# Editing a nanobody against a grass BTB domain protein

The target, a BTB domain-containing protein from the grass family (Poaceae): MIPRELRTEDRMVHPSRTPTLVAVLPPDLSRHLGDLLAAGHGADVTFQVAGETFRAHRYILAARSSVFKAQFLGAMRESNVSSQAYPIRMADMEPQVFRGLLAFLYADALPDYCSSGQEDEAAAMAQHLLVAADRYGMERLKLVCEDSLCKHIDTGSVATILALAEQHNCQGLKKACFRFMIRSSSALNDVLATDGFNIYPEASTGV

The starting binder, a nanobody numbered sequentially along its chain: DVQLQASGGGSVQAGGSLRLSCVASQNISRFLELGWYRQVPGSQRERVALIFAGMLFYAGSVEGRFTISRDNAKNSIYLQMNNLKPEDSAVYYCRARRGGAYWGQGTQVTVSS

Predicted starting complex, target first:
């Protein structure tokens, strides 16, 4: 039988001297910069991606990407004049991928690509964004994409993901692929039967 | 705490249109992400359309047919669904995210062939 005193001792709420007298809002820089991207006020560069046009801000891009920094603020002053005069064409990029890239450059976050039931679409987007992040020197985005792809490693995908990790020097993602193959003898057998798989010494000895 | 009230579902023949609405109890301009998801019984919720950082993102299965929008003055998020197909039948949920996520109750969409 539990005494009533012990019931009232269930963490008596200490009288708080400051029970949320001033509620500080969460950080809002990402939302403010996202609003700037959406409104386009002060945009000074234009991109063309598969027939779609995107307006952006050179200094924000330069602050967020070493490649854009070199392009817009580096010793290539003549190319800076040229890029203001003409749209920059983004070869081999889907508009939806470029929207994700821009959103990350401004908001330091990605939309929810990883909804359940859409794993194939999310994995494809993560692969494309990883390639773009590597291309534009965006190390944090690259690591975010690597982390996302680790969740999509299976017997059908591991060879493709490993090839991508090799091509873009993704050490963590590569290790995740090898760990998957070693932990599952059945998964390794399935992968070795897949056309186009490149056999690495570590993968061969992991059997 | 944010409350979301979704409405506008119903039954429609294939090829038809519906417009879903979601009214928020707080100013929606405070959210980094606003969106619509759907769920078929026995399956997990899937992303349909999002507004994130002022950019629009669509599931491949609905691109070109669905349009997400918002009206900040009405604290409302909309989903215009055109050329509906039987595979679009689901319970549709609106979502707002600023750190934690807030979900509306669902509204049923049924598309008959």
């Amino acid at each position: 039988m539990i005494p009533r005193e012990l019931r009232t001792e269930d963490r008596m709420v200490h009288p708080s001297r400051t029970p949320t007298l001033v509620a500080v809002l969460p950080p809002d820089l990402s939302r403010h910069l996202g609003d700037l991207l959406a409104a386009g006020h002060g945009a000074d560069v234009t991109f063309q991606v598969a027939g779609e046009t995107f307006r952006a801000h050179r200094y924000i891009l330069a602050a967020r990407s070493s490649v854009f920094k070199a392009q817009f603020l580096g010793a290539m002053r003549e190319s800076n004049v040229s890029s203001q005069a003409y749209p920059i064409r983004m070869a081999d990029m889907e508009p939806q991928v470029f929207r994700g890239l821009l959103a990350f450059l401004y908001a330091d976050a990605l939309p929810d690509y990883c909804s359940s039931g859409q794993e194939d679409e999310a994995a494809a987007m993560a692969q494309h964004l990883l390639v773009a992040a590597d291309r534009y020197g965006m190390e944090r985005l690259k690591l975010v994409c690597e982390d996302s792809l680790c969740k999509h490693i299976d017997t059908g995908s591991v060879a493709t993901i490993l090839a991508l990790a090799e091509q873009h020097n993704c050490q963590g993602l590569k290790k995740a692929c090898f760990r998957f193959m070693i932990r599952s003898s059945s998964a390794l057998n399935d992968v070795l039967a897949t056309d186009g798989f490149n056999i690495y010494p570590e993968a061969s000895t992991g059997v | 705490d944010v409350q979301l009230q979704a409405s506008g579902g119903g039954s429609v023949q294939a090829g038809g249109s519906l417009r879903l609405s979601c009214v928020a109890s707080q100013n929606i301009s405070r959210f980094l992400e606003l969106g619509w998801y759907r769920q078929v019984p026995g399956s997990q919720r899937e992303r349909v359309a999002l507004i994130f950082a002022g950019m629009l993102f669509y599931a491949g299965s609905v691109e070109g047919r669905f349009t997400i929008s918002r009206d900040n003055a009405k604290n409302s998020i909309y989903l215009q669904m055109n050329n509906l197909k039987p595979e679009d039948s689901a319970v549709y949920y609106c979502r707002a995210r600023r750190g934690g996520a807030y979900w509306g109750q669902g509204t049923q969409v049924t598309v008959s062939s």

The site comprised helical target residues, including Arg31, Leu37, Arg99, Ala103, Asp112 and Tyr113, and loop residues such as Pro111 and Gln118. All structures and outcomes were computed, with nothing measured in a laboratory. Each mutant was made from, and compared with, the best design so far, called the template.

## 1. Serine 29 to tryptophan

With tryptophan at this CDR1 position, the mutant looked in the prediction like a far worse binder than the template. Ser29's backbone had hydrogen-bonded to target Arg31, whereas the mutant could not be placed reliably. Tryptophan also has that backbone, so its bulk was the likelier problem.

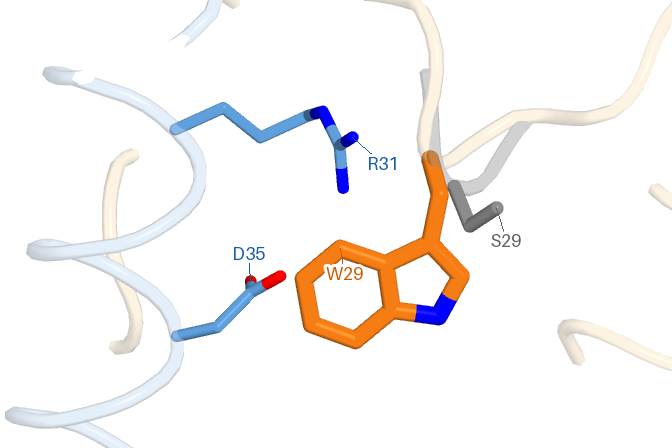
Serine 29 (old side chain, gray) to tryptophan (new, orange), overlaid on the template's pose beside target Arg31 and Asp35 (blue). Here and below, any dashes link polar atoms that lie close in one sampled model; the text counts only contacts that most of the models share.

## 2. Phenylalanine 57 to serine

After this CDR2 edit, predicted affinity fell sharply. Phe57 had rested against target Arg99, Gly100, Pro111 and Tyr113, and with serine no dependable complex emerged. A small polar side chain presumably could not cover the same surface.

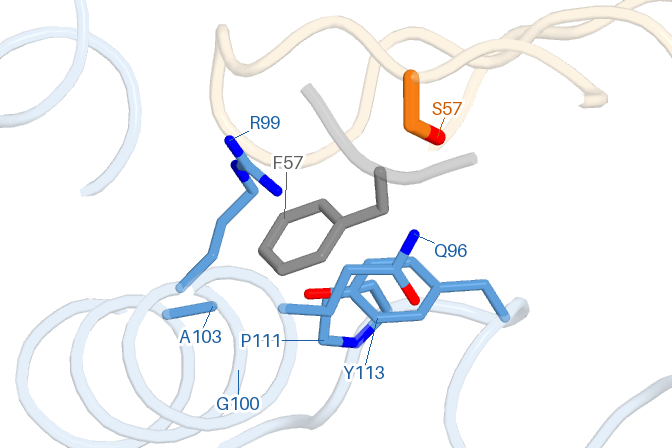
Phenylalanine 57 to serine, with target Arg99, Gly100, Pro111 and Tyr113.

## 3. Leucine 50 to phenylalanine

Bearing phenylalanine here in CDR2, the binder was predicted to hold the target much less strongly. Leu50 had lain against target Pro111 and Asp112; the mutant's position was uncertain. Both side chains are hydrophobic, which suggested that the larger, rigid ring did not fit.

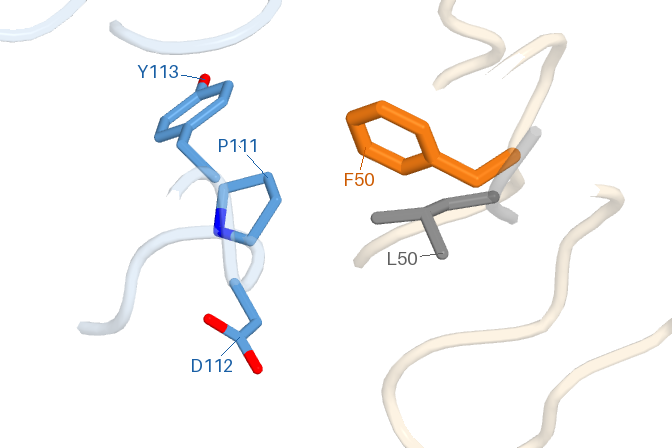
Leucine 50 to phenylalanine, with target Pro111, Asp112 and Tyr113.

## 4. Leucine 32 to valine and phenylalanine 52 to tyrosine

Against the template, this pair lost on predicted binding. Leu32 in CDR1 had only grazed target Ser30, Arg31 and Ala107, while Phe52 in CDR2 had nestled among target Ala103, Ala107, Ala109, Leu110 and Pro111. No trustworthy arrangement was found for the mutant. Tyrosine's hydroxyl may have suited that nonpolar patch poorly, but the two edits could not be judged separately.

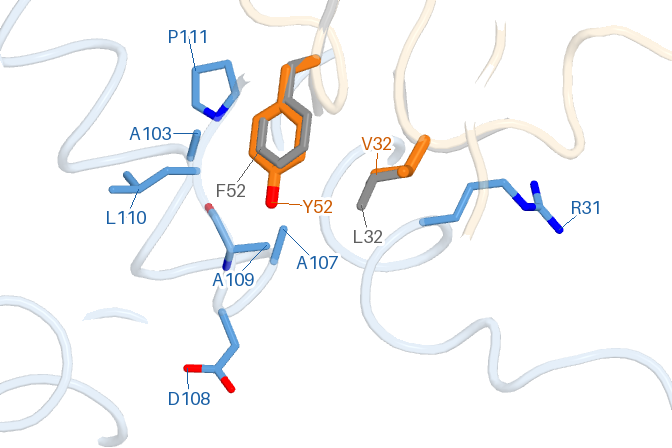
Leucine 32 to valine and phenylalanine 52 to tyrosine, overlaid on the template's pose near target Arg31, Ala103, Ala107 and Pro111.

## 5. Phenylalanine 57 to methionine

In terms of computed binding, methionine was a step backward, though a smaller one than serine. The ring's contacts with target Arg99, Gly100, Pro111 and Tyr113 again gave way to an uncertain complex. Together, the two mutants suggested that hydrophobic bulk helped but a flat aromatic ring fitted best.

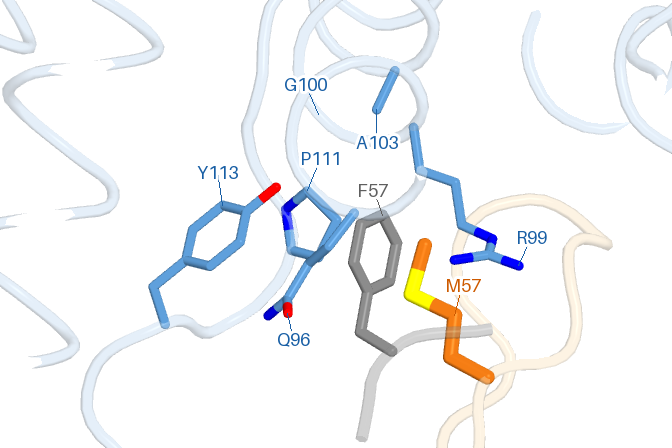
Phenylalanine 57 to methionine, with target Arg99, Gly100, Pro111 and Tyr113.

## 6. Glutamate 33 to isoleucine

The isoleucine mutant was modelled as a far worse binder. Glu33 in CDR1 had hydrogen-bonded to the backbone of target Asp112, despite lying near that residue's negative charge. Isoleucine removed both the like charge and the ability to make that bond, and the binder found no convincing placement. The bond apparently outweighed any repulsion.

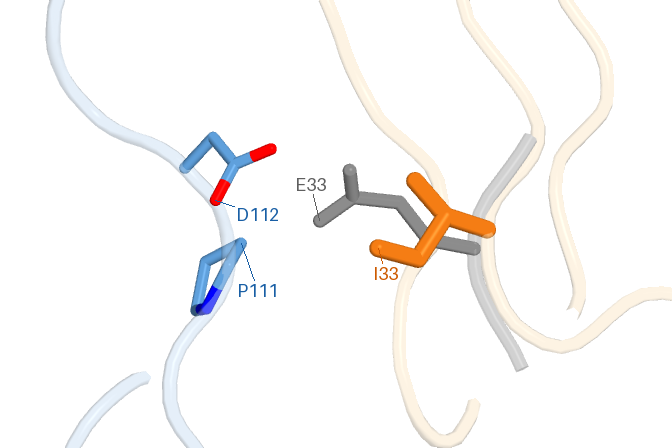
Glutamate 33 to isoleucine, with target Pro111 and Asp112.

## 7. Leucine 32 to proline

With proline in this position, expected affinity dropped steeply, and the complex could not be modelled with confidence. Leu32's faint contacts with target Ser30, Arg31 and Ala107 hardly explained so large a loss. Proline restricts the backbone and may have distorted CDR1 beside Glu33.

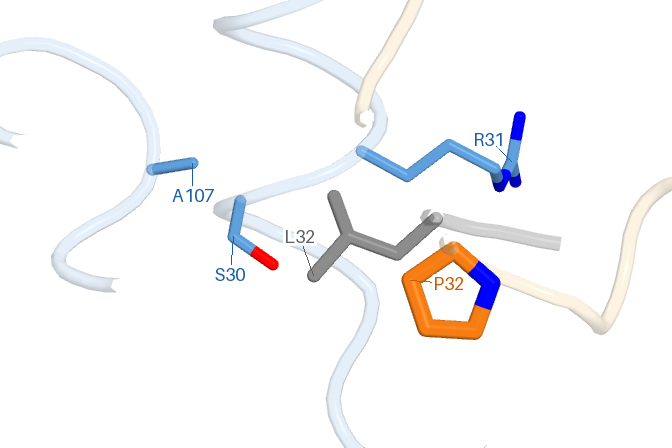
Leucine 32 to proline, with target Ser30, Arg31 and Ala107.

## 8. Phenylalanine 52 to serine

Carrying serine here, the binder was predicted to bind far more weakly. Phe52 had covered the target's nonpolar patch of Ala103, Ala107, Ala109, Leu110 and Pro111, and without it the placement became unreliable. Like the tyrosine-containing mutant, this was consistent with a preference for a wholly nonpolar ring.

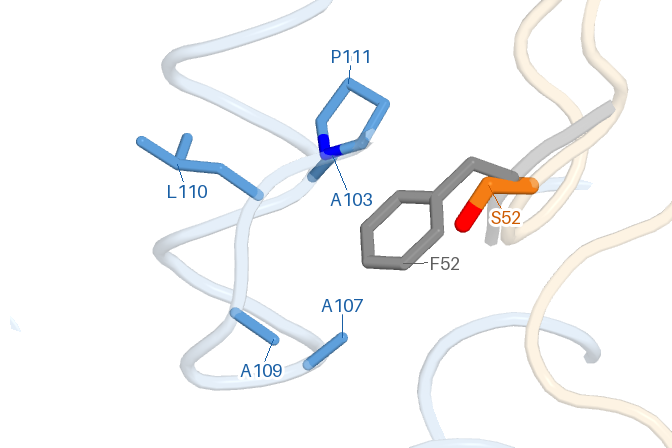
Phenylalanine 52 to serine, overlaid on the template's pose with target Ala103, Ala107, Ala109, Leu110 and Pro111.

## 9. Leucine 32 to methionine and tyrosine 58 to tryptophan

This pair beat the template on predicted binding. Met32 settled against target Ser30 and Arg31, which leucine had only brushed. In CDR2, Tyr58 had skimmed target Gln96 and Glu121, whereas Trp58 leaned on target Arg99. Methionine's flexible reach or tryptophan's broad ring could have helped, but neither was tested alone. Both entered the template.

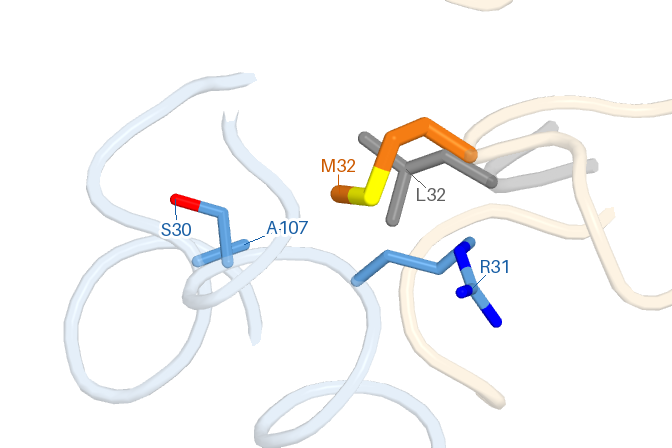
Leucine 32 to methionine, with target Ser30, Arg31 and Ala107.

## 10. Phenylalanine 31 to tryptophan

For modelled binding, this CDR1 edit was a large setback. Phe31 had been in marginal contact with target Arg31, and Trp31 made no lasting contact with the target. The binder moved, losing the Ser29 backbone bond to target Arg31. The bigger ring may have disturbed the loop.

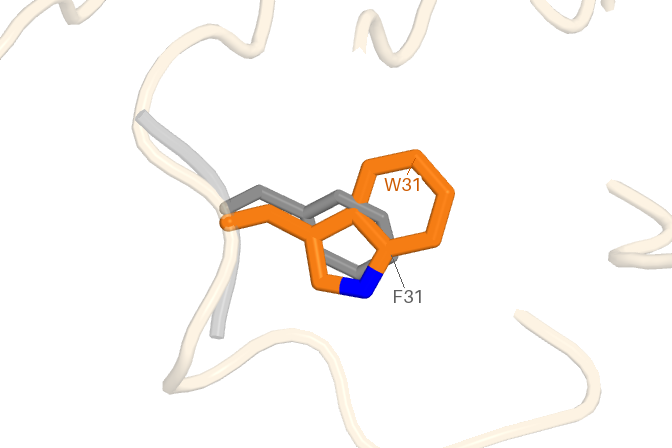
Phenylalanine 31 to tryptophan, with no target residue near enough to draw.

## 11. Methionine 55 to leucine

The leucine mutant looked, by computation, like a better binder. Met55 in CDR2 had touched target Leu37, Phe54 and Arg99; Leu55 gave up Phe54 but added target Leu102 and Ala103. Binder Met32 also reached target Ala107, although binder Ala53 left target Ala103 and binder Leu56 lost a backbone bond to target Arg99. A branched side chain seemed to fill this largely hydrophobic spot better, and Leu55 was kept.

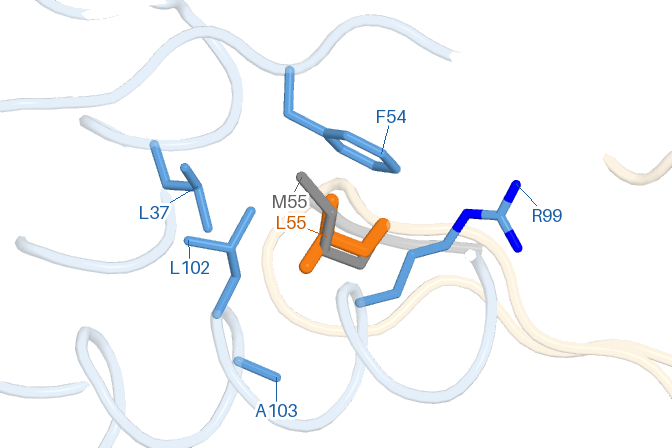
Methionine 55 to leucine, with target Leu37, Phe54, Arg99, Leu102 and Ala103.

## 12. Arginine 30 to isoleucine

Following this CDR1 edit, predicted affinity increased. Both side chains merely grazed target Arg31, and the only other change brought binder Glu33 back near the like charge of target Asp112. These contacts did not explain the gain, though removing a positive charge near target Arg31 may have helped. Ile30 joined the template.

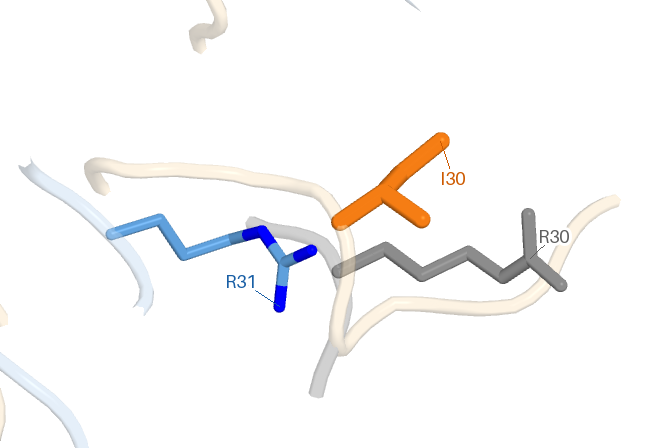
Arginine 30 to isoleucine, with target Arg31.

## 13. Methionine 32 to tryptophan

With tryptophan substituted, the binder was expected to bind much less strongly. Met32 had fitted against target Ser30 and Arg31, but the mutant had no well-defined position on the target. This spot seemed to accept a flexible, medium-sized chain more readily than a bulky ring.

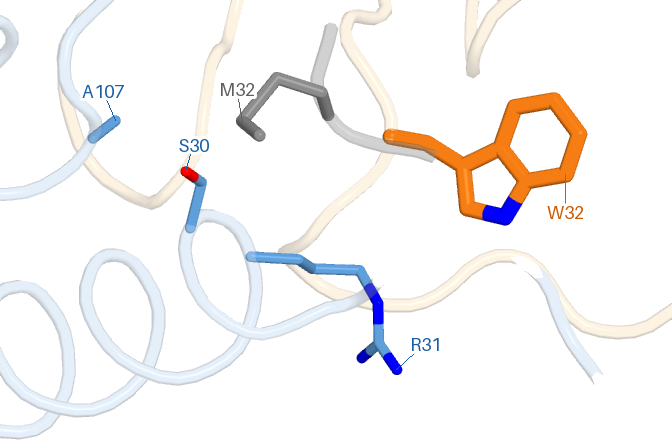
Methionine 32 to tryptophan, overlaid on the template's pose with target Ser30, Arg31 and Ala107.

## 14. Tryptophan 58 to histidine

Against the template, histidine won on predicted binding. Trp58 had lain on target Arg99 and made a backbone bond to target Gln96, while His58 only brushed target Tyr113. Elsewhere, framework Arg47 traded its salt bridge with target Glu121 for close contact and a salt bridge with target Asp112. Framework Val48 gained a backbone bond to target Tyr113, and binder Leu55 left target Leu102. The smaller ring perhaps let the framework settle against the target, and His58 was carried forward.

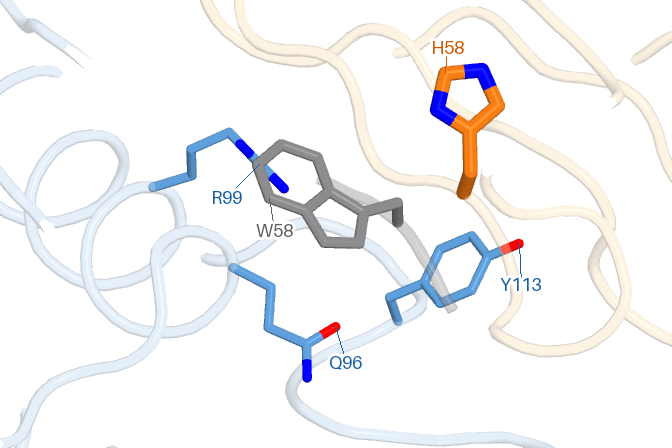
Tryptophan 58 to histidine, with target Gln96, Arg99 and Tyr113.

## 15. Serine 29 to histidine and isoleucine 30 to lysine

In predicted binding, this pair was a long step backward. His29 lost serine's backbone bond to target Arg31, only skimming it and target Asp35. Lys30, like isoleucine, scarcely met target Arg31. The binder shifted, breaking the links from its Arg47 to target Asp112 and its Val48 to target Tyr113. Bulk at 29 or renewed positive charge at 30 could each have been responsible.

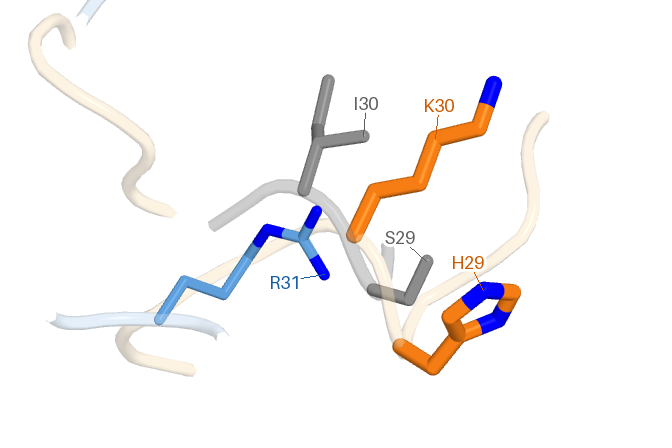
Serine 29 to histidine and isoleucine 30 to lysine, with target Arg31.

## 16. Glutamate 33 to methionine

The methionine mutant appeared in the model to be a far worse binder. Met33 lay against target Pro111 and Asp112 but could not replace glutamate's hydrogen bond to the Asp112 backbone. The binder slid, and its Tyr37 and Arg47 also lost their bonds to that aspartate. As with isoleucine, a nonpolar side chain seemed unable to support this polar network.

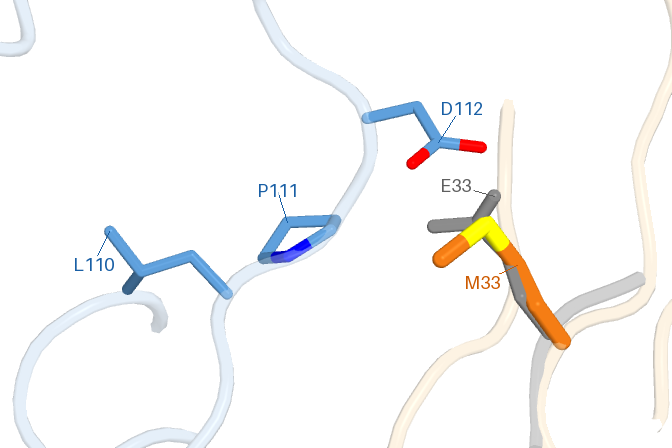
Glutamate 33 to methionine, with target Leu110, Pro111 and Asp112.

## What the predictions favored

The best design overall was mutant 14: DVQLQASGGGSVQAGGSLRLSCVASQNISIFMELGWYRQVPGSQRERVALIFAGLLFHAGSVEGRFTISRDNAKNSIYLQMNNLKPEDSAVYYCRARRGGAYWGQGTQVTVSS

It differed from the start by Ile30, Met32, Leu55 and His58, and was predicted to bind far better, with a confidently modelled interface.

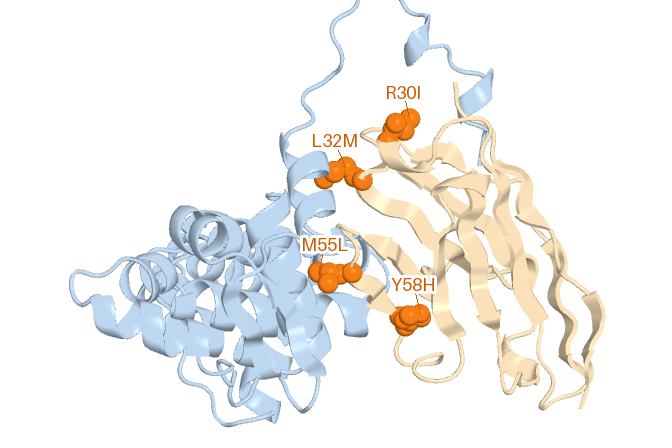
The final complex, with the target pale blue, the binder pale orange and side chains differing from the start as orange spheres.

The predictions favored a nonpolar CDR2 core: Phe52 on the target patch from Ala103 to Pro111, Phe57 against target Arg99 and Tyr113, Leu50 on target Pro111, and Leu55 by target Leu37. Target Asp112 drew polar partners, with hydrogen bonds from binder Glu33 and Tyr37 and salt bridges from binder Arg47 and Arg95. The binder's backbone bonded to target Tyr113 at positions 47 to 49 and 59.

At the edges, they favored small Ser29, uncharged Ile30 and flexible Met32 near target Arg31, and histidine over tryptophan at 58. They argued against larger side chains at binder positions 29, 31 and 50, proline or tryptophan at 32, nonpolar replacements for Glu33, and removing either ring at 52 or 57.